# Fitting a Nanobody to a Plant Ribosomal Protein

How does a binder hold a surface where greasy side chains lie right beside positive charges? It has to cover the former without stranding the latter, and also find partners for exposed backbone. That is the problem posed by the strands and loops of this site on a flowering-plant protein containing the C-terminal domain of large ribosomal subunit protein uL2. Nothing here is measured in a lab: a prediction model supplies both the structures and the verdict on every change.

Target sequence: MVVNVLPLRSIHEASVVRNVEHHIGDRGTLMRASRDYAIVISHNPDIGISKIKLPSGAKKIVPSGYRAMIG

Starting nanobody: QVQLVESGGGSVQAGGSLRLSCAASGTISDIQAMGWFRQAPGKEREGVAALDKDDGSTYYADSVKGRFTVSLDNAKNTVYLQMNSLKPEDTALYYCAAIDSESDGDRHRGLFQYWGQGTQVTVSA

The two are predicted to dock like this:
């Protein structure tokens, strides 16, 4: 079984993701970064930020290098 | 609505410093983050730096890391860009921009919904 864990910058807008990283560079906890689903809204690659939408409807700005699991 | 007004642009020799300011007014509670973009003649506008108002996190383009610092004065709703070790390649019209907290983004403008008029920075060799 293949788990698809990628940095947010590599995940298309409108994708559903889970286990989004809570800390920059904490690779030891990637699988527990977030238990909630989020939707990738958009990216700005020049400055390395992404915007995500949480199940509550709240929108957050996070580093594009944060990792998340697709599907 | 949010209005953004830049200041602090000017001419400087390579190796010099400038500090840009951007004052926000209007419905400032709608602002999630503020940042800086630049556009040189004949080139596309590019992101330079941003600051998240919620947690104070800062983000930089690779070309300016270590030379530029973005900061915020919450009491004045003013973001600054301290530009050190300036190079001729930094010559551009610099725009302040802001991310709206409730927007799902704008395909034409990406994450940043509000824009200033721009302030010119010119760096001589």
């Amino acid at each position: 079984m293949v788990v698809n864990v990628l940095p947010l910058r590599s995940i298309h807008e409108a994708s559903v993701v889970r286990n989004v990283e809570h800390h920059i560079g904490d690779r030891g906890t990637l699988m527990r970064a977030s238990r909630d689903y989020a939707i990738v809204i958009s990216h700005n690659p020049d400055i390395g930020i992404s915007k995500i939408k949480l199940p509550s409807g709240a929108k957050k700005i996070v580093p594009s290098g944060y990792r998340a699991m697709i599907g | 609505q949010v209005q953004l007004v830049e200041s602090g642009g000017g001419s400087v020799q390579a190796g010099g410093s400038l500090r840009l300011s951007c004052a926000a007014s209007g419905t400032i509670s709608d602002i999630q983050a503020m940042g800086w973009f630049r556009q040189a003649p004949g080139k596309e506008r590019e992101g330079v730096a941003a600051l998240d108002k919620d947690d104070g996190s800062t983000y930089y383009a690779d070309s300016v890391k270590g030379r530029f610092t973005v900061s915020l004065d919450n009491a004045k709703n003013t973001v600054y860009l301290q530009m050190n070790s300036l190079k001729p390649e930094d010559t551009a019209l610099y725009y302040c921009a802001a991310i709206d907290s409730e927007s799902d983004g704008d395909r034409h403008r990406g994450l940043f919904q509000y824009w200033g008029q721009g302030t010119q920075v010119t760096v001589s060799a």

Numbering runs sequentially along each chain, with no antibody scheme. At the start, the binder's Gln32, Tyr59, Ile99, Leu111 and Phe112 between them cover the target's Ile47, Ile49, Ile61 and Pro63, while its CDR3 loop meets the target's Lys51 and Lys59. Each mutant is built on the working design, the best so far, and compared with it.

## CDR2 and the hydrophobic patch

A50V enlarges a CDR2 alanine that only grazes the target's Ile47. Computed binding is about the same, and the mutation is dropped. Valine does pack against Ile47, and the binder gains contacts with the target's Lys60 and Ile61. However, its Tyr59 and Phe112 let go of Ile47, and its Gly47 loses a backbone hydrogen bond to the target's Asp46. The gains and losses seem to cancel.

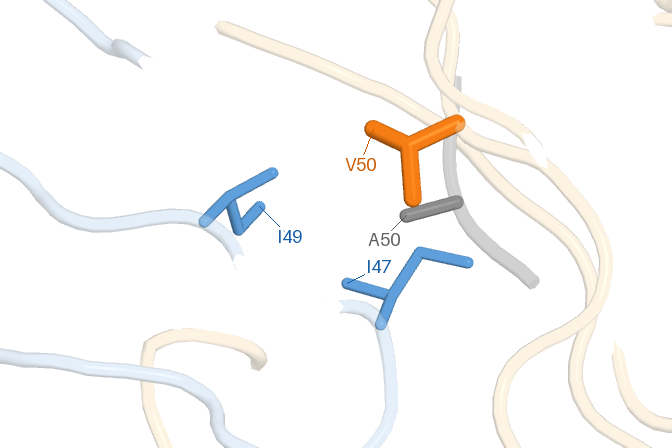
A50V beside the target's Ile47 and Ile49, with the old side chain gray, the new one orange and target residues blue. Only one of the repeated predictions is pictured each time, with dashes for its possible hydrogen bonds; the description keeps to bonds found in a majority of the models.

S57R replaces a CDR2 serine that has no lasting contact with the target. This mutant comes out ahead in the prediction and becomes the working design. Arg57 lies against the target's Pro63 and hydrogen-bonds to its Tyr66. Reach is the likely advantage, since arginine carries a polar tip on a long, flexible stem and can touch a surface that serine falls short of.

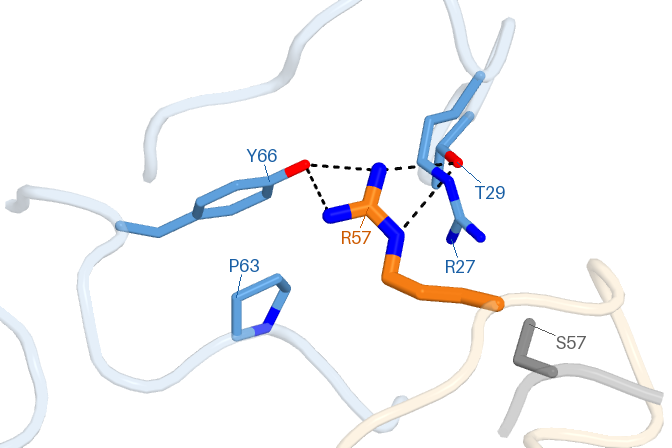
S57R with the target's Arg27, Thr29, Pro63 and Tyr66.

## CDR3 along the target's strands

L111I changes the shape of a leucine that rests on the target's Ser42, His43, Ile49 and Lys51. Computed binding goes down, so leucine stays. Isoleucine keeps those neighbors and adds the target's Asn44 and Ser50, but the binder's Gln32 and the backbone of its Asp100 both lose hydrogen bonds to Lys51. Branching closer to the backbone may disturb the fit around that lysine. Touching more residues is no guarantee of a better interface.

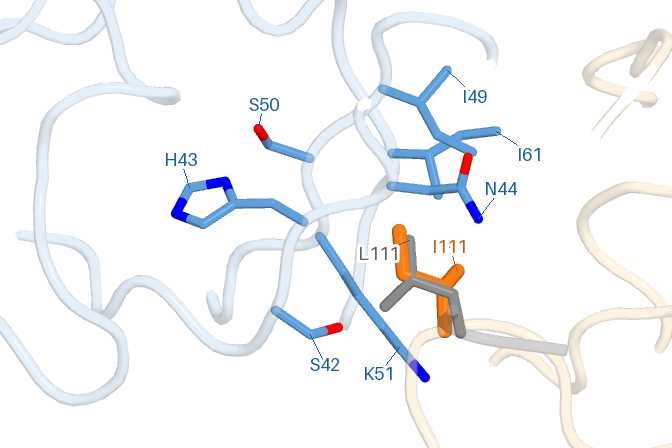
L111I among the target's Ser42, His43, Asn44, Ile49, Ser50, Lys51 and Ile61.

Next door, F112L removes an aromatic ring that sits on the target's Ile47 and Ile49. By the model, the mutant is far less likely to bind, and it is discarded. No reliable binding arrangement emerges. Leucine is also hydrophobic, so the position probably needs the size or flat face of the ring, whether to cover the isoleucines or to brace CDR3.

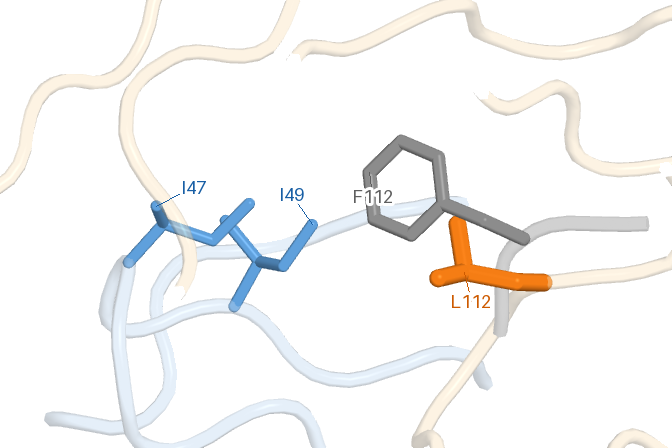
F112L next to the target's Ile47 and Ile49.

R109H alters an arginine that just brushes the target's Ser42. The prediction is essentially level, and the working design keeps arginine. Histidine makes no consistent contact, which suggests that the original touch contributes little.

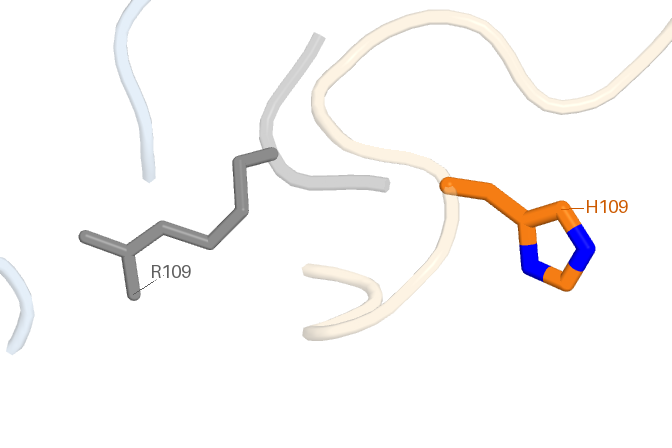
R109H, with the old binder overlaid on the new pose and no target residue near enough to draw.

G110S gives a side chain to a glycine with no regular target partner. Computed binding holds steady, and the mutation is left behind. Serine finds no partner either. The loop apparently tolerates a small side chain here without profiting from it.

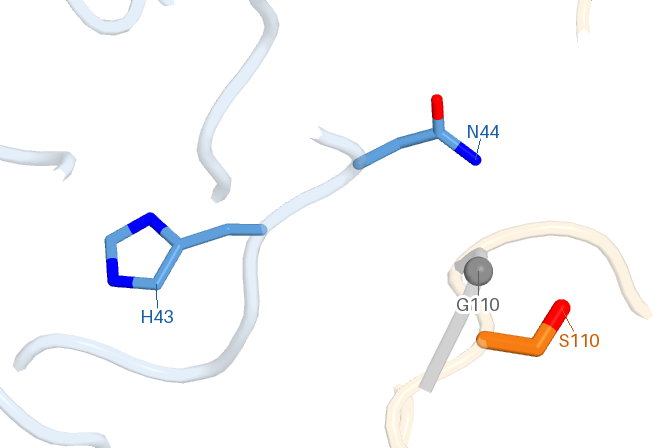
G110S near the target's His43 and Asn44.

D100G strips the side chain from an aspartate whose backbone hydrogen-bonds to the target's Lys51. The mutant ties in the prediction and is not adopted. Glycine keeps the bond, as a main-chain contact allows. The binder's Asp104 loses a salt bridge to the target's Lys53, at no evident cost.

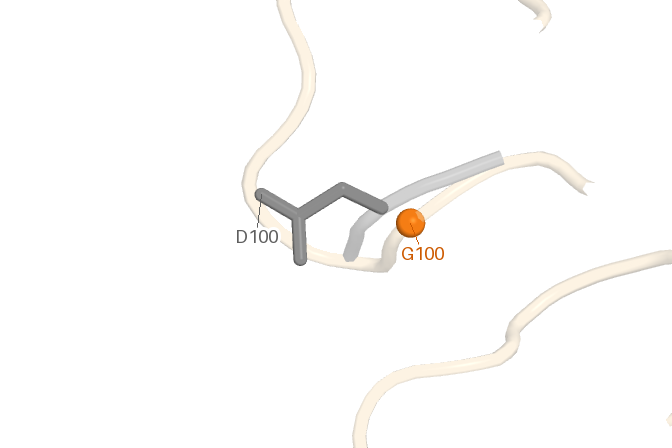
D100G, with no target residue close enough to show.

## The loops around the target's lysines

D54F+R57K+I99N+D104E alters CDR2 and CDR3 together. Beforehand, the binder's Asp54 skims the target's Lys60, Arg57 touches Pro63 and Tyr66, Ile99 packs on Ile61, and Asp104 pairs with Lys53 and Lys59. Computed binding drops sharply, and the set is rejected. The model cannot place this binder with confidence. Losing arginine's reach or putting a polar asparagine against Ile61 could each hurt, but the four mutations cannot be separated.

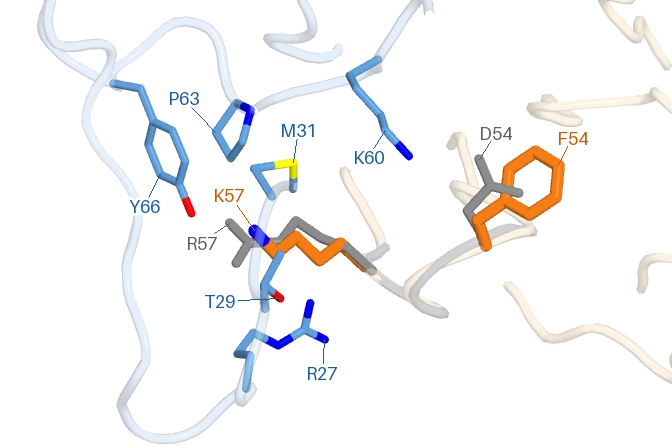
R57K and D54F laid onto the earlier design's pose, with the target's Arg27, Thr29, Met31, Lys60, Pro63 and Tyr66.

S101R lengthens a CDR3 serine in glancing contact with the target's Lys51 and Lys59. Computed binding goes up, and this is the new working design. The backbone of Arg101 hydrogen-bonds to Lys51, and the binder's Glu102 gains a salt bridge with Lys59. Adding a positive charge near two lysines looks unpromising, but neither new contact uses the arginine side chain. The benefit may come from how the loop settles.

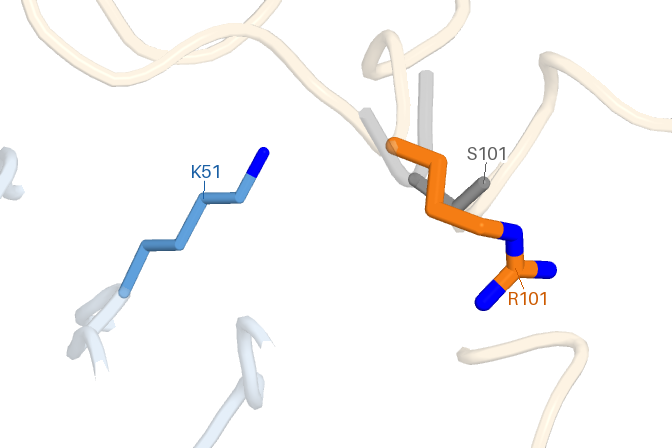
S101R beside the target's Lys51.

I99G+D100G+R101K+L111F changes four CDR3 residues that all touch the target's Lys51. The binder's Asp100 and Arg101 do so through their backbones, while Ile99 also packs on Ile61, and Leu111 on Ser42 and Ile49. The mutant falls far behind in the prediction and is set aside. It has no dependable docked structure. D100G alone is neutral, so suspicion falls on the other mutations or the combination: adjacent glycines may loosen the loop, and phenylalanine may crowd leucine's place.

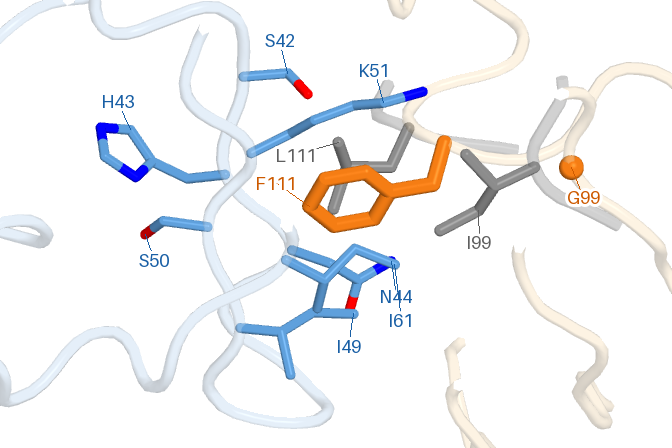
L111F and I99G with the target's Ser42, His43, Asn44, Ile49, Ser50, Lys51 and Ile61.

D106N neutralizes a CDR3 aspartate that has no settled contact with the target. The model finds binding about as likely as before, and aspartate stays. Asparagine is equally unengaged, so this charge seems to matter little, even opposite a lysine-rich site.

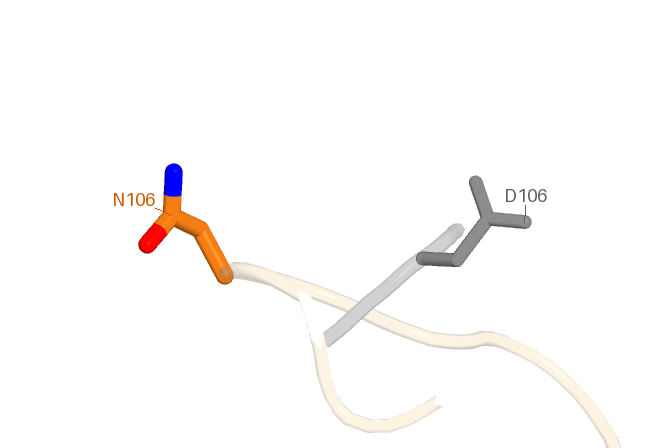
D106N, with the old binder superimposed on the new pose and no target residue within drawing range.

M34Y+K53T+I99V+Q113D spans all three CDRs. Of the original binder residues, only Ile99 holds steady contacts, packing on the target's Lys51 and Ile61. The mutant is more likely to bind, by the model, and all four mutations enter the working design. Asp113 forms a salt bridge with Lys51, the smaller Val99 only grazes its old partners, and Tyr34 and Thr53 stay clear of the target.

CDR1 also rearranges. The binder's Ala33 takes over packing on Ile61 from Gln32, which gives up hydrogen bonds to Lys51 and the Lys59 backbone to lie against Lys60 and bond to the Ile61 backbone. The new charge pair is an attractive explanation, and removing a binder lysine may also help against a positive surface, but no single mutation can be credited.

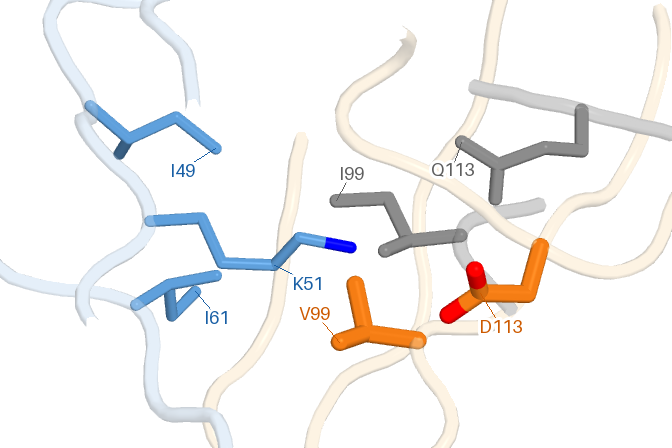
I99V and Q113D with the target's Ile49, Lys51 and Ile61.

## The surface around the target's Ile61 and Pro63

R57W puts a broad ring system in place of the arginine that hydrogen-bonds to the target's Tyr66. Computed binding goes down steeply, so arginine remains. Tryptophan packs on the target's His23 and Pro63, but the Tyr66 bond is gone and the whole binder shifts. It gains packing on Ile47, while its Ala33 leaves Ile61 and its Gly47 loses the bond to Asp46. Rigid bulk here appears incompatible with the previous fit.

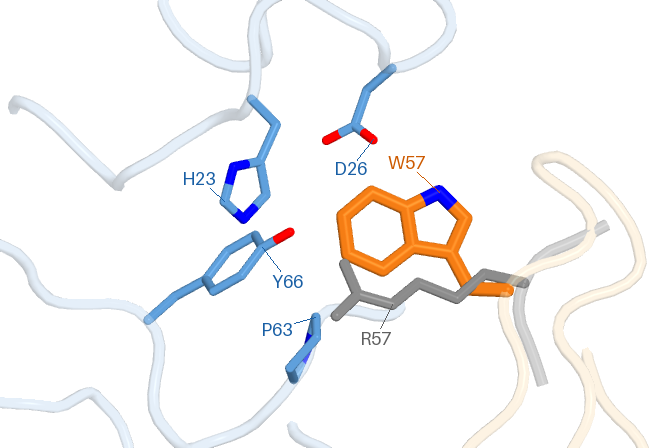
R57W with the target's His23, Asp26, Pro63 and Tyr66.

A50Y+D52P+Y59M+R101W falls mostly in CDR2. The binder's Ala50 lightly touches the target's Ile47, Ile49 and Ile61. Asp52 pairs with Lys60 and packs on Ile61, Tyr59 covers Ile49, Ile61 and Pro63, and Arg101 shares a main-chain hydrogen bond with Lys59. This mutant lands far behind in the prediction and is not kept. No convincing complex is found. Crowding by tyrosine and the loss of a charge pair to a stiff proline are possible causes, neither tested alone.

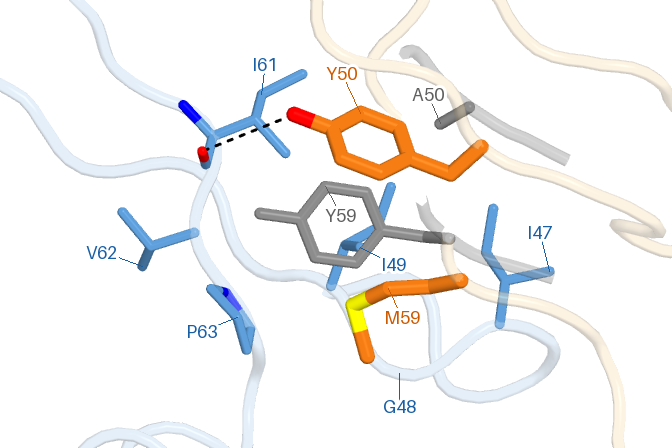
Y59M and A50Y facing the target's Ile47, Gly48, Ile49, Ile61, Val62 and Pro63.

A33Y+D52T+D55L+R109L replaces two binder residues that pack on the target's Ile61: Ala33, and Asp52 with its salt bridge to Lys60. It also replaces Asp55, which sits near the like charge of the target's Asp26, and Arg109, which skims Ser42. The model rates binding far less likely, and the working design stands. The binder's position is left unresolved. Any relief of repulsion is perhaps outweighed by the lost salt bridge or by forcing tyrosine into an alanine-sized space.

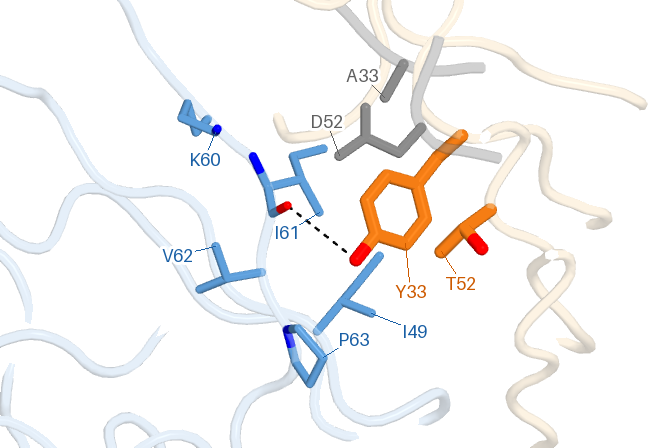
A33Y and D52T near the target's Ile49, Lys60, Ile61, Val62 and Pro63.

D52T+Y59L+R109Q+D113N changes the binder's Asp52 and Asp113, partners of the target's Lys60 and Lys51. With them go Tyr59, lying across Ile49, Ile61 and Pro63, and Arg109, barely reaching Ser42. Computed binding falls a long way, and none of these is carried forward. The binder moves and both salt bridges vanish. Thr52 still packs on Ile61, Leu59 retains only Pro63, Gln109 grazes Asn44, and Ala33 comes off Ile61. Lost charge pairing and thinner hydrophobic cover are both plausible causes.

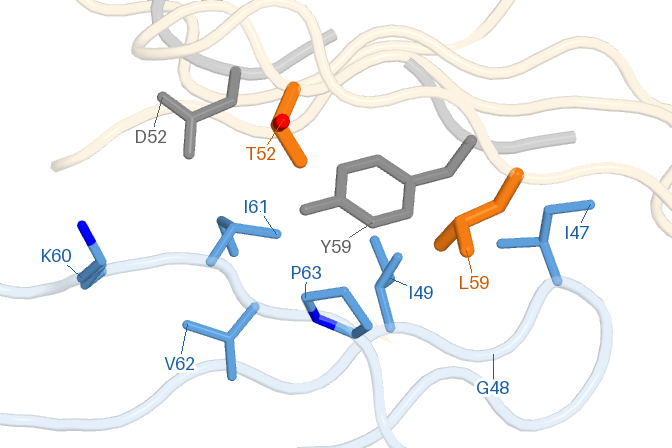
Y59L and D52T with the target's Ile47, Gly48, Ile49, Lys60, Ile61, Val62 and Pro63.

Y59H alone swaps that same tyrosine, spread over the target's Ile49, Ile61 and Pro63, for a smaller ring. The prediction scarcely moves, and tyrosine is retained. Histidine holds Ile49 and Pro63 but loses Ile61. A flat ring spanning those two may be enough, particularly as other binder residues also cover Ile61.

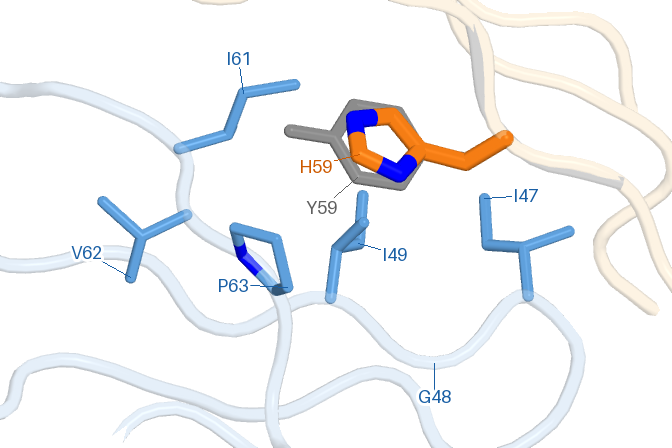
Y59H against the target's Ile47, Gly48, Ile49, Ile61, Val62 and Pro63.

## CDR3 beside the target's Lys59

D100G returns in the current working design, where the binder's Asp100 only brushes the target's Lys59. Computed binding is again about unchanged, and the mutation is not taken up. Glycine makes the same faint contact. Two different backgrounds now suggest that this side chain is dispensable.

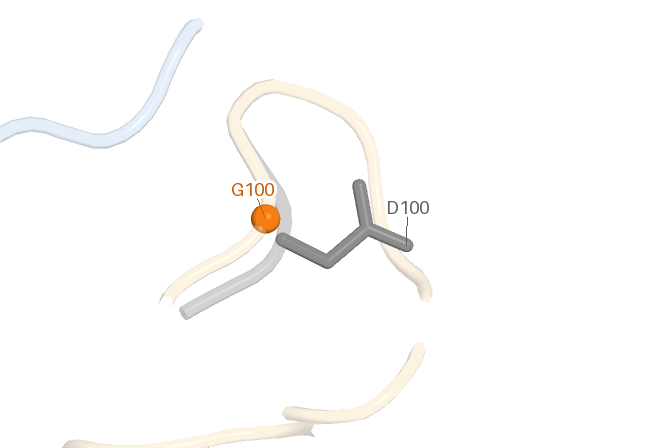
D100G, with no target residue near enough to be drawn.

## What the site asks of a binder

The best design overall carries M34Y+K53T+S57R+I99V+S101R+Q113D. It comes out far ahead of the starting nanobody in the prediction, although the modelled interface is only moderately confident.

Final sequence: QVQLVESGGGSVQAGGSLRLSCAASGTISDIQAYGWFRQAPGKEREGVAALDTDDGRTYYADSVKGRFTVSLDNAKNTVYLQMNSLKPEDTALYYCAAVDRESDGDRHRGLFDYWGQGTQVTVSA

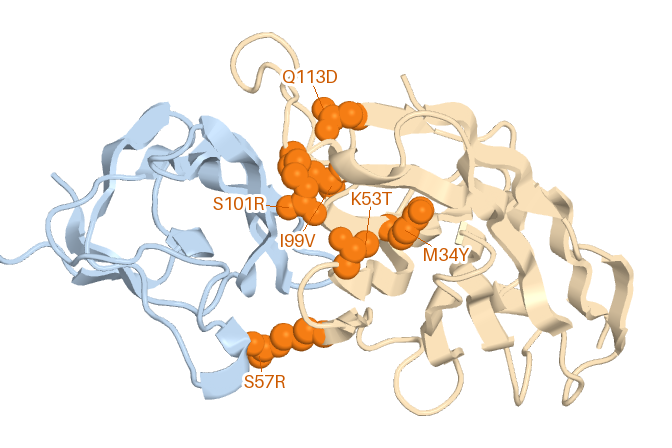
The whole final complex, with the target pale blue, the binder pale orange and side chains that differ from the start as orange spheres.

The predictions favor a well-fitted hydrophobic cover for the target's Ile49, Ile61 and Pro63. On the binder, that means phenylalanine at 112, leucine at 111 and a ring at 59, where tyrosine and histidine perform alike. At the rim, they favor the long, polar Arg57 reaching the target's Tyr66.

The target's lysines take acidic partners in the best model: the binder's Asp113 for Lys51, and Asp52 and Asp54 for Lys60. Support for these pairs is less direct, because those positions are only changed in groups. The same caution applies to the small Ala33 against Ile61. Arginine is preferred to serine at binder position 101, where it bonds to the target through its backbone. The single substitutions tried at 100, 106, 109 and 110 make little difference.

The changes to avoid, by the model, are shrinking Phe112 to leucine, swapping Leu111 for isoleucine and placing tryptophan at 57. Combinations that remove the lysines' acidic partners or force large rings into the small positions facing Ile61 are also disfavored.